# Fitting a minibinder to a DUF6626 family protein

The surface this binder covers centres on a helix where leucines and isoleucines lie among arginines and other polar side chains. It belongs to a DUF6626 family protein from Rhodobacterales, and the binder is a helical miniprotein of 78 residues.

Target sequence: MLLMESIYKKLKAESLVENAEAFSQKWCNRSRSWYAVQKCSNSDLSVQAAVACLRRSQARLIISHLQRKRLGSAIDAEIETLRDVISCLEAHLRDKHCILSVVPVEVRKPKML

Starting binder: MKKSISKEEIIEIAMKLIRALENRGNSEGAEAIKKTFSEALKSGYSSEDILEEVVAIFMQFAGSTDEAIDIVEEFLDQ

Here is the predicted structure of the unmutated complex.
Amino acid sequence: MLLMESIYKKLKAESLVENAEAFSQKWCNRSRSWYAVQKCSNSDLSVQAAVACLRRSQARLIISHLQRKRLGSAIDAEIETLRDVISCLEAHLRDKHCILSVVPVEVRKPKML
Amino acid sequence: MKKSISKEEIIEIAMKLIRALENRGNSEGAEAIKKTFSEALKSGYSSEDILEEVVAIFMQFAGSTDEAIDIVEEFLDQ
Repeated sequence: MLLMESIYKKLKAESLVENAEAFSQKWCNRSRSWYAVQKCSNSDLSVQAAVACLRRSQARLIISHLQRKRLGSAIDAEIETLRDVISCLEAHLRDKHCILSVVPVEVRKPKML
Repeated sequence: MKKSISKEEIIEIAMKLIRALENRGNSEGAEAIKKTFSEALKSGYSSEDILEEVVAIFMQFAGSTDEAIDIVEEFLDQ
């Protein structure tokens, strides 16, 4: 199973994404058909798609933690799923693309655009 | 449903992230969030897009996912 397919299924199970088109656009910053095309050609996450998906996963995770007191244990499954997705994306970037960290490099250079 | 965060709620979330960084002495990160949040509000982005940009700045200053969670949890546990 492709990593992107595993991630999509995990996010969909937690209702974090509605369908494959939303996964392509909102999570991977790609065209609506991107997931279907990638699956048909048996192609997995590119660097750009993995980074976009990582950024959105991190955003949802932090927001979920900030809302934890209001929502209680109902959000714990979402948090656990997001942590797993982030771990998989970080491993993919490290192992397939030799990228050890996405976040700290950008913080140092472009903060004063 | 939950993705339709009110403008009042995005302000609350952004302020919590600012305060969480200030609690760690990271005034540079707190100021960066303030500037990005203000600019995004002016530009008419959706609440979801604003929050994603604000959290992206937060992540940049936190340095890792684990550190970002620690910063938030430490702030919330006060």

Every structure and binding effect here is computed, so treat each as a plausible guess that has not been measured. Each mutant makes its swaps in the reference, the best binder so far.

1. What comes of changing glutamate 9 to aspartate, glutamate 12 to tyrosine, leucine 17 to lysine and glutamate 28 to aspartate? Binder Glu9 bonds with target Gln67 and Arg70, binder Leu17 rests on target Leu66, and the other two make no lasting contact. The mutant is predicted to bind far worse. It cannot be placed reliably, but a shortened acid and a charge against a leucine are both plausible causes.

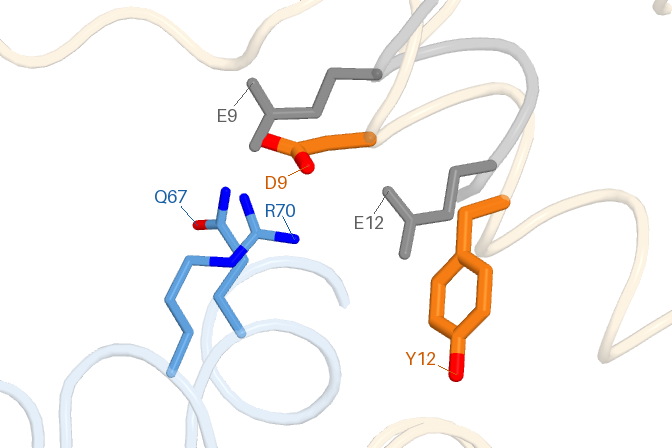
Glutamate 9 to aspartate and glutamate 12 to tyrosine, overlaid on the earlier pose, with old side chains gray, new ones orange, and target Gln67 and Arg70 blue. Each close-up shows one of several predicted models, with close polar atoms joined by dashes; the text follows the consensus of the predictions, so the two can differ.

2. How about glutamate 28 to lysine with glutamine 60 to aspartate? Only binder Gln60 touches the target, at Val103. This mutant scores below the reference. The new Asp60 forms a salt bridge with target Arg55 and meets Pro104, but the binder shifts, and its Glu53 loses that same arginine. The lost bridge, along with lost packing on target Ile62 and Leu66, may outweigh the gains.

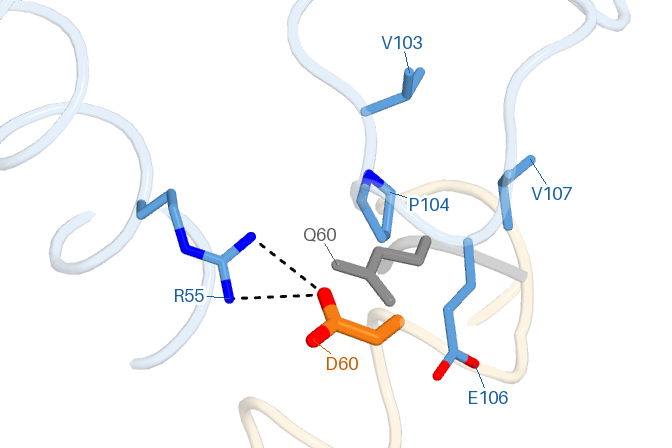
Glutamine 60 to aspartate, with target Arg55, Val103 and Pro104.

3. What do methionine 1 to serine and isoleucine 69 to valine do? Binder Met1 has no regular partner, while Ile69, on helix 4, lies against target Leu61 and His65. The mutant is a better predicted binder and becomes the reference. Its Val69 keeps both contacts and adds target Arg83, and its Ser1 grazes target Glu18. The smaller valine may seat more easily, though neither swap is tested alone.

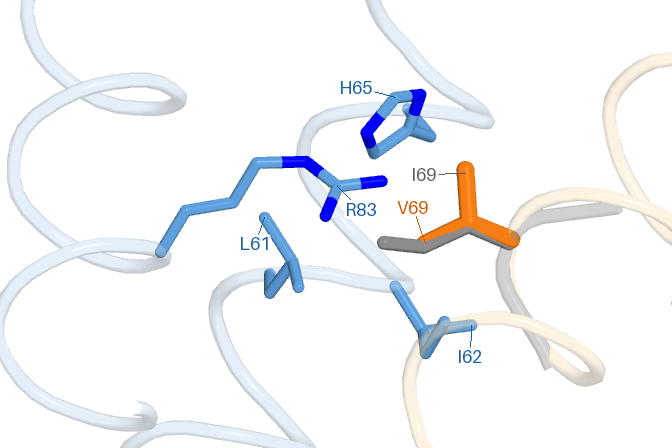
Isoleucine 69 to valine, with target Leu61, His65 and Arg83.

4. What follows from glutamate 52 to leucine, phenylalanine 58 to methionine, methionine 59 to isoleucine and glutamate 73 to arginine? The two glutamates pair with target Arg56 and Arg68, while binder Phe58 and Met59 touch target Ile62 and Gln58, respectively. The mutant scores far below the reference. Its Ile59 gains contacts, but the binder moves, both salt bridges vanish and its Met58 disengages. Placing an arginine near target Arg68 probably adds repulsion.

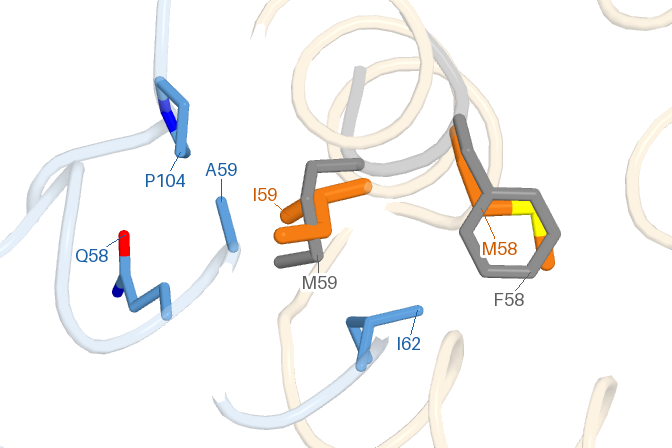
Methionine 59 to isoleucine and phenylalanine 58 to methionine, with target Gln58, Ile62 and Pro104.

5. How does the binder take leucine 51 to phenylalanine, glutamate 52 to asparagine, aspartate 66 to glutamate and valine 72 to alanine? In order, the old residues engage target Ile63, Arg56, Arg83 and Leu66. The result is a far poorer predicted binder. No dependable arrangement emerges, so one can only suspect that too much packing and charge pairing is disturbed at once.

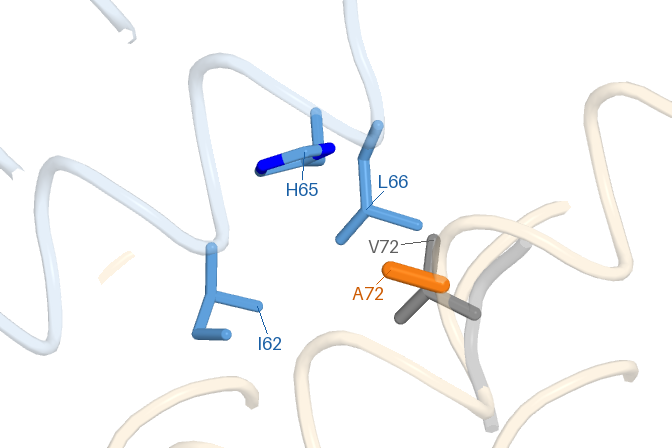
Valine 72 to alanine, with target Ile62, His65 and Leu66.

6. What about isoleucine 13 to methionine and phenylalanine 61 to tyrosine? Binder Ile13, on helix 1, touches target Ile63, while binder Phe61 has no consistent contact. The mutant scores about level with the reference, which stays. Its longer Met13 also reaches target Leu66 and Gln67, but its Thr65 loses a hydrogen bond to target Glu90, perhaps an even trade.

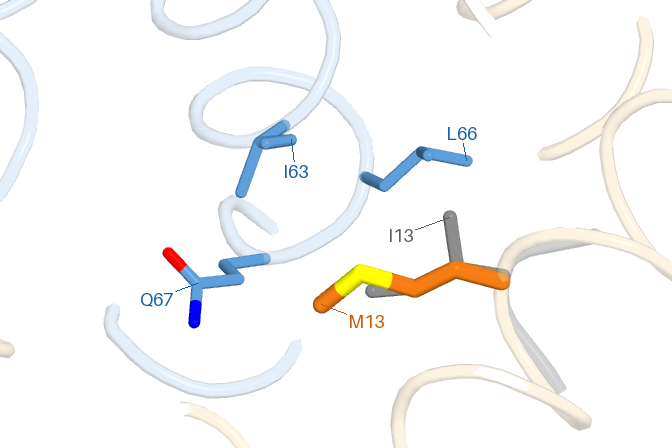
Isoleucine 13 to methionine, with target Ile63, Leu66 and Gln67.

7. Where do arginine 24 to asparagine, glutamate 52 to phenylalanine, glutamine 60 to aspartate and phenylalanine 61 to tyrosine lead? Of these, only Glu52, on binder helix 3, now holds the target steadily, bridging to Arg56 and touching Ala59. The mutant is predicted to bind better, and all four swaps carry forward. Its Phe52 spreads across target Arg56, Ala59, Arg60 and Ile63, its Asp60 pairs with target Arg55, and its Lys3 picks up target Glu14 and Glu78. The ring plausibly suits the arginines' hydrocarbon stems, though its share of the gain is unknown.

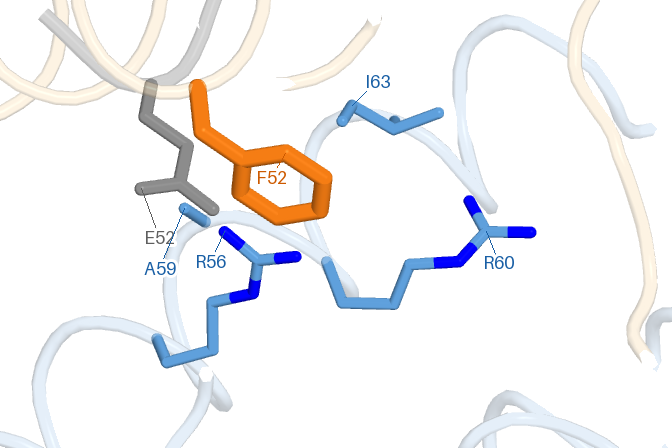
Glutamate 52 to phenylalanine, with target Arg56, Ala59, Arg60 and Ile63.

8. What happens with leucine 51 to tyrosine, phenylalanine 52 to glutamate, phenylalanine 58 to methionine and tyrosine 61 to phenylalanine? The first three cover target Ile63, the patch around Arg56, and Ile62; the fourth has no firm contact. This mutant is predicted to bind far worse. Its Glu52 regains the bridge to target Arg56, but the binder slides, its Met58 lets go and its Lys3 loses both salt bridges. One restored charge pair apparently cannot cover those losses.

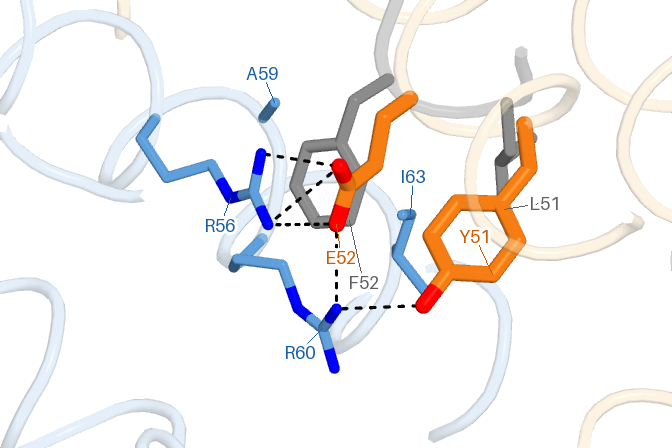
Phenylalanine 52 to glutamate and leucine 51 to tyrosine, with target Arg56 and Ile63.

9. How do leucine 51 to methionine and glutamate 67 to alanine fare? Binder Leu51 sits against target Ile63, and binder Glu67 has no stable partner. The mutant scores below the reference. Its Met51 keeps the contact, but its Lys3 and Glu9 lose bonds to target Glu14 and Gln67. Leucine's compact, branched shape may position the binder better.

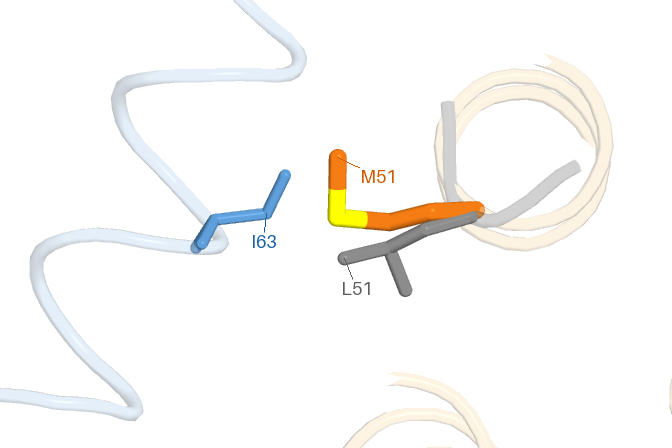
Leucine 51 to methionine, with target Ile63.

10. What is the effect of lysine 3 to leucine, methionine 59 to isoleucine, aspartate 60 to asparagine and glutamate 67 to arginine? Binder Lys3 and Asp60 carry the salt bridges gained earlier, Met59 touches target Gln58, Ala59 and Ile62, and binder Glu67 remains unengaged. Predicted binding hardly changes, so the reference stands. The bridges disappear, but the new Leu3 lies along target Ser15 through Glu18, which may compensate.

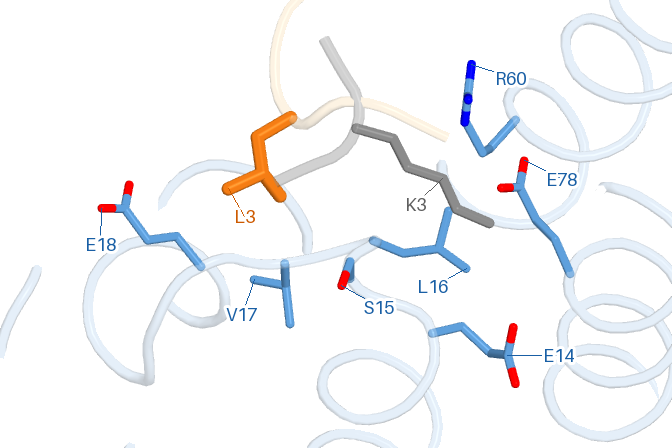
Lysine 3 to leucine, with target Glu14 through Glu18 and Glu78.

11. What of glutamate 28 to histidine, phenylalanine 52 to isoleucine, serine 64 to leucine and threonine 65 to aspartate? Binder Phe52 covers its arginine-lined patch, Thr65 hydrogen-bonds to target Gln58, and the others lack regular contacts. The mutant is a far poorer predicted binder. Its Ile52 touches the same residues as the ring did, but its Asp65 detaches, the binder repositions and its Asp66 loses target Arg83. The added charge or the missing ring could be responsible.

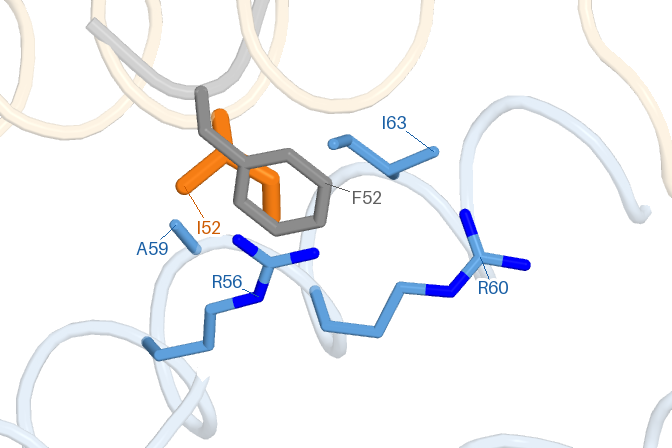
Phenylalanine 52 to isoleucine, with target Arg56, Ala59, Arg60 and Ile63.

12. What do lysine 2 to valine and valine 69 to threonine bring? Binder Lys2 brushes the target loop around Leu16, and binder Val69 meets target Leu61 and His65. The mutant scores about the same and is not kept. Its Val2 settles against that loop, while its Thr69 preserves both contacts, probably because threonine is shaped much like valine.

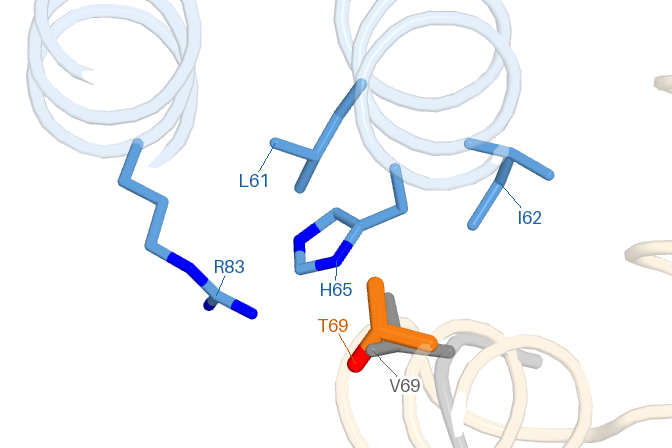
Valine 69 to threonine, with target Leu61 and His65.

13. How do valine 54 to leucine, valine 55 to alanine, methionine 59 to isoleucine and threonine 65 to valine play out? Binder Val54 has no steady partner, Val55 and Met59 together cover target Gln58, Ala59, Ile62 and Ile63, and binder Thr65 bonds to target Gln58. The mutant scores above the reference and replaces it. Its Ala55 touches target Ala59 and Ile63, its Ile59 meets target Gln58 and Ile62, and its Val65 trades the hydrogen bond for packing. A small alanine among branched neighbours may let the helices nest better, but no swap is isolated.

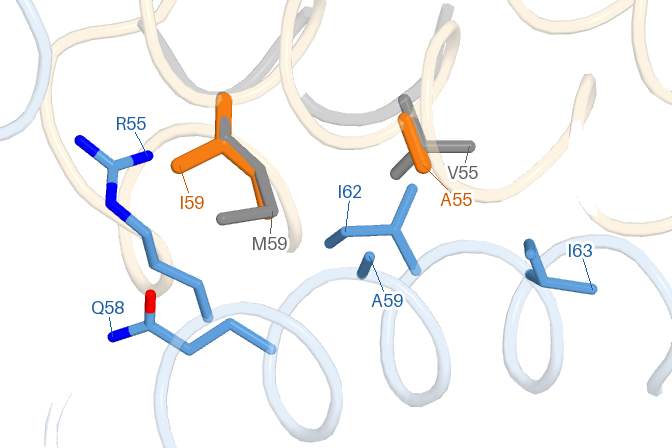
Methionine 59 to isoleucine and valine 55 to alanine, with target Gln58, Ala59, Ile62 and Ile63.

14. What results from leucine 51 to methionine, tyrosine 61 to isoleucine, valine 69 to isoleucine and glutamate 73 to asparagine? The first three now touch target Ile63, Val107 and His65, respectively, and the glutamate bonds with target His65 and Arg68. The mutant is predicted to bind worse. Its Ile69 adds target Leu61, but its Ile61 and Asn73 only skim their partners. The lost polar bonds may matter, though Met51 also features in an earlier decline.

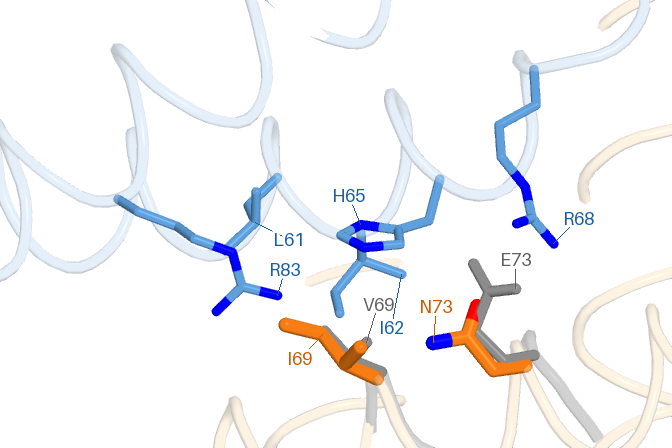
Valine 69 to isoleucine and glutamate 73 to asparagine, with target Leu61, His65 and Arg68.

15. And isoleucine 13 to methionine with glutamate 73 to aspartate? Binder Ile13 now leans on target Gln67, while binder Glu73 holds target His65 and Arg68. This is a roughly equal predicted binder, leaving the reference in place. Its Met13 adds target Leu66, and its Asp73 keeps the histidine bond without the salt bridge, suggesting that this bridge is dispensable here.

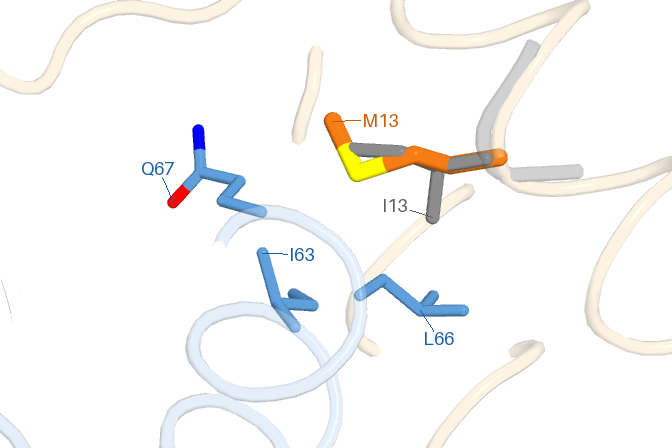
Isoleucine 13 to methionine, with target Ile63, Leu66 and Gln67.

16. What comes of isoleucine 13 to valine, leucine 51 to tyrosine, aspartate 60 to glutamine and tyrosine 61 to asparagine? Their main target partners are Gln67, Ile63, Arg55 and Val107, in that order. The mutant is a poorer predicted binder. Its Tyr51 still meets target Ile63, but its Val13 makes only glancing contact, its Gln60 cannot form the salt bridge and its Asn61 comes away. Several small losses probably add up.

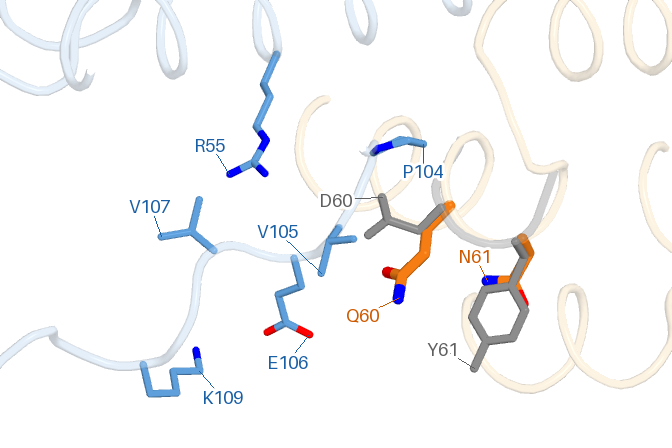
Aspartate 60 to glutamine and tyrosine 61 to asparagine, with target Arg55, Pro104 and Val107.

17. How does the binder respond to lysine 3 to phenylalanine and aspartate 49 to glutamate? The lysine pairs with target Glu14 and Glu78, and the aspartate with target Lys26 and Arg56. The mutant scores on a par with the reference and is not adopted. Its Phe3 finds target Leu71, Ala74 and Ile75, while its Glu49 keeps only the arginine bridge. Nonpolar packing seems able to stand in for charge pairing on this binder loop.

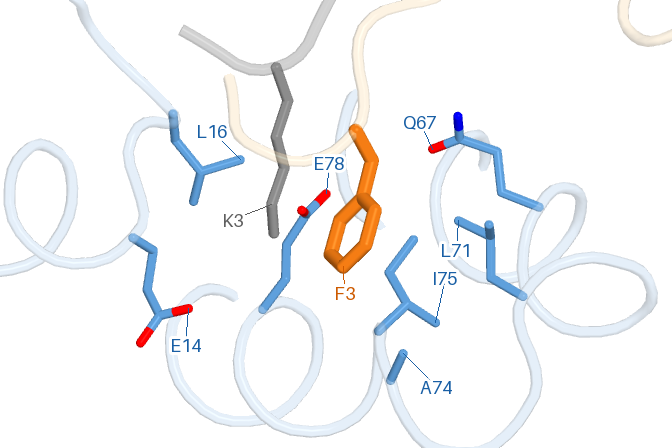
Lysine 3 to phenylalanine, with target Glu14, Leu71, Ala74, Ile75 and Glu78.

The best design overall is mutant 13, which also carries the swaps of mutants 3 and 7. It is predicted to bind far better than the starting binder, with a confidently modelled interface.

Final binder: SKKSISKEEIIEIAMKLIRALENNGNSEGAEAIKKTFSEALKSGYSSEDILFELAAIFIDYAGSVDEAVDIVEEFLDQ

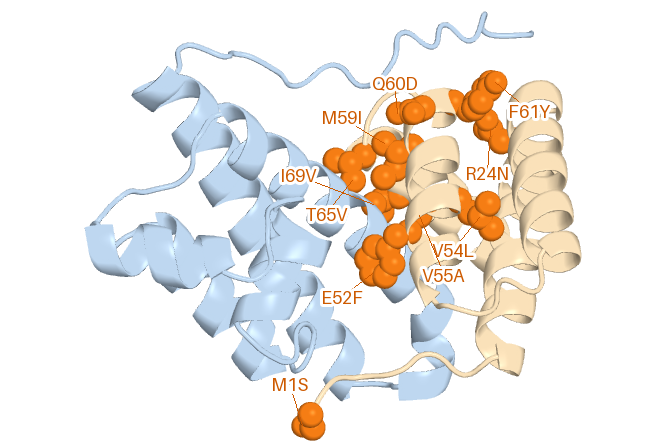
The final complex, with the target pale blue, the binder pale orange and side chains that differ from the start as orange spheres.

What does this target want from a binder? The predictions favor nonpolar cover for the target helix from Gln58 to Leu66. Binder helix 3 supplies much of it, with leucine at 51, an aromatic ring at 52, a small residue at 55, phenylalanine at 58 and isoleucine at 59. Binder Leu17 and valines at 65, 69 and 72 complete the patch.

Around that core, the predictions favor acids facing the target's arginines: binder Glu9, Asp49, Asp60, Asp66 and Glu73 meet target Arg70, Arg56, Arg55, Arg83 and Arg68, respectively. Not every bridge appears essential, and binder positions 2 and 3 accept either lysine or nonpolar side chains.

The predictions argue against replacing binder Leu51, Phe52 or Phe58, since every mutant that does so scores lower. New charges at binder positions 17 and 65, and a reversed charge at 73, appear only in far poorer predicted binders. Because the swaps always come in groups, these preferences remain inferences about any single residue.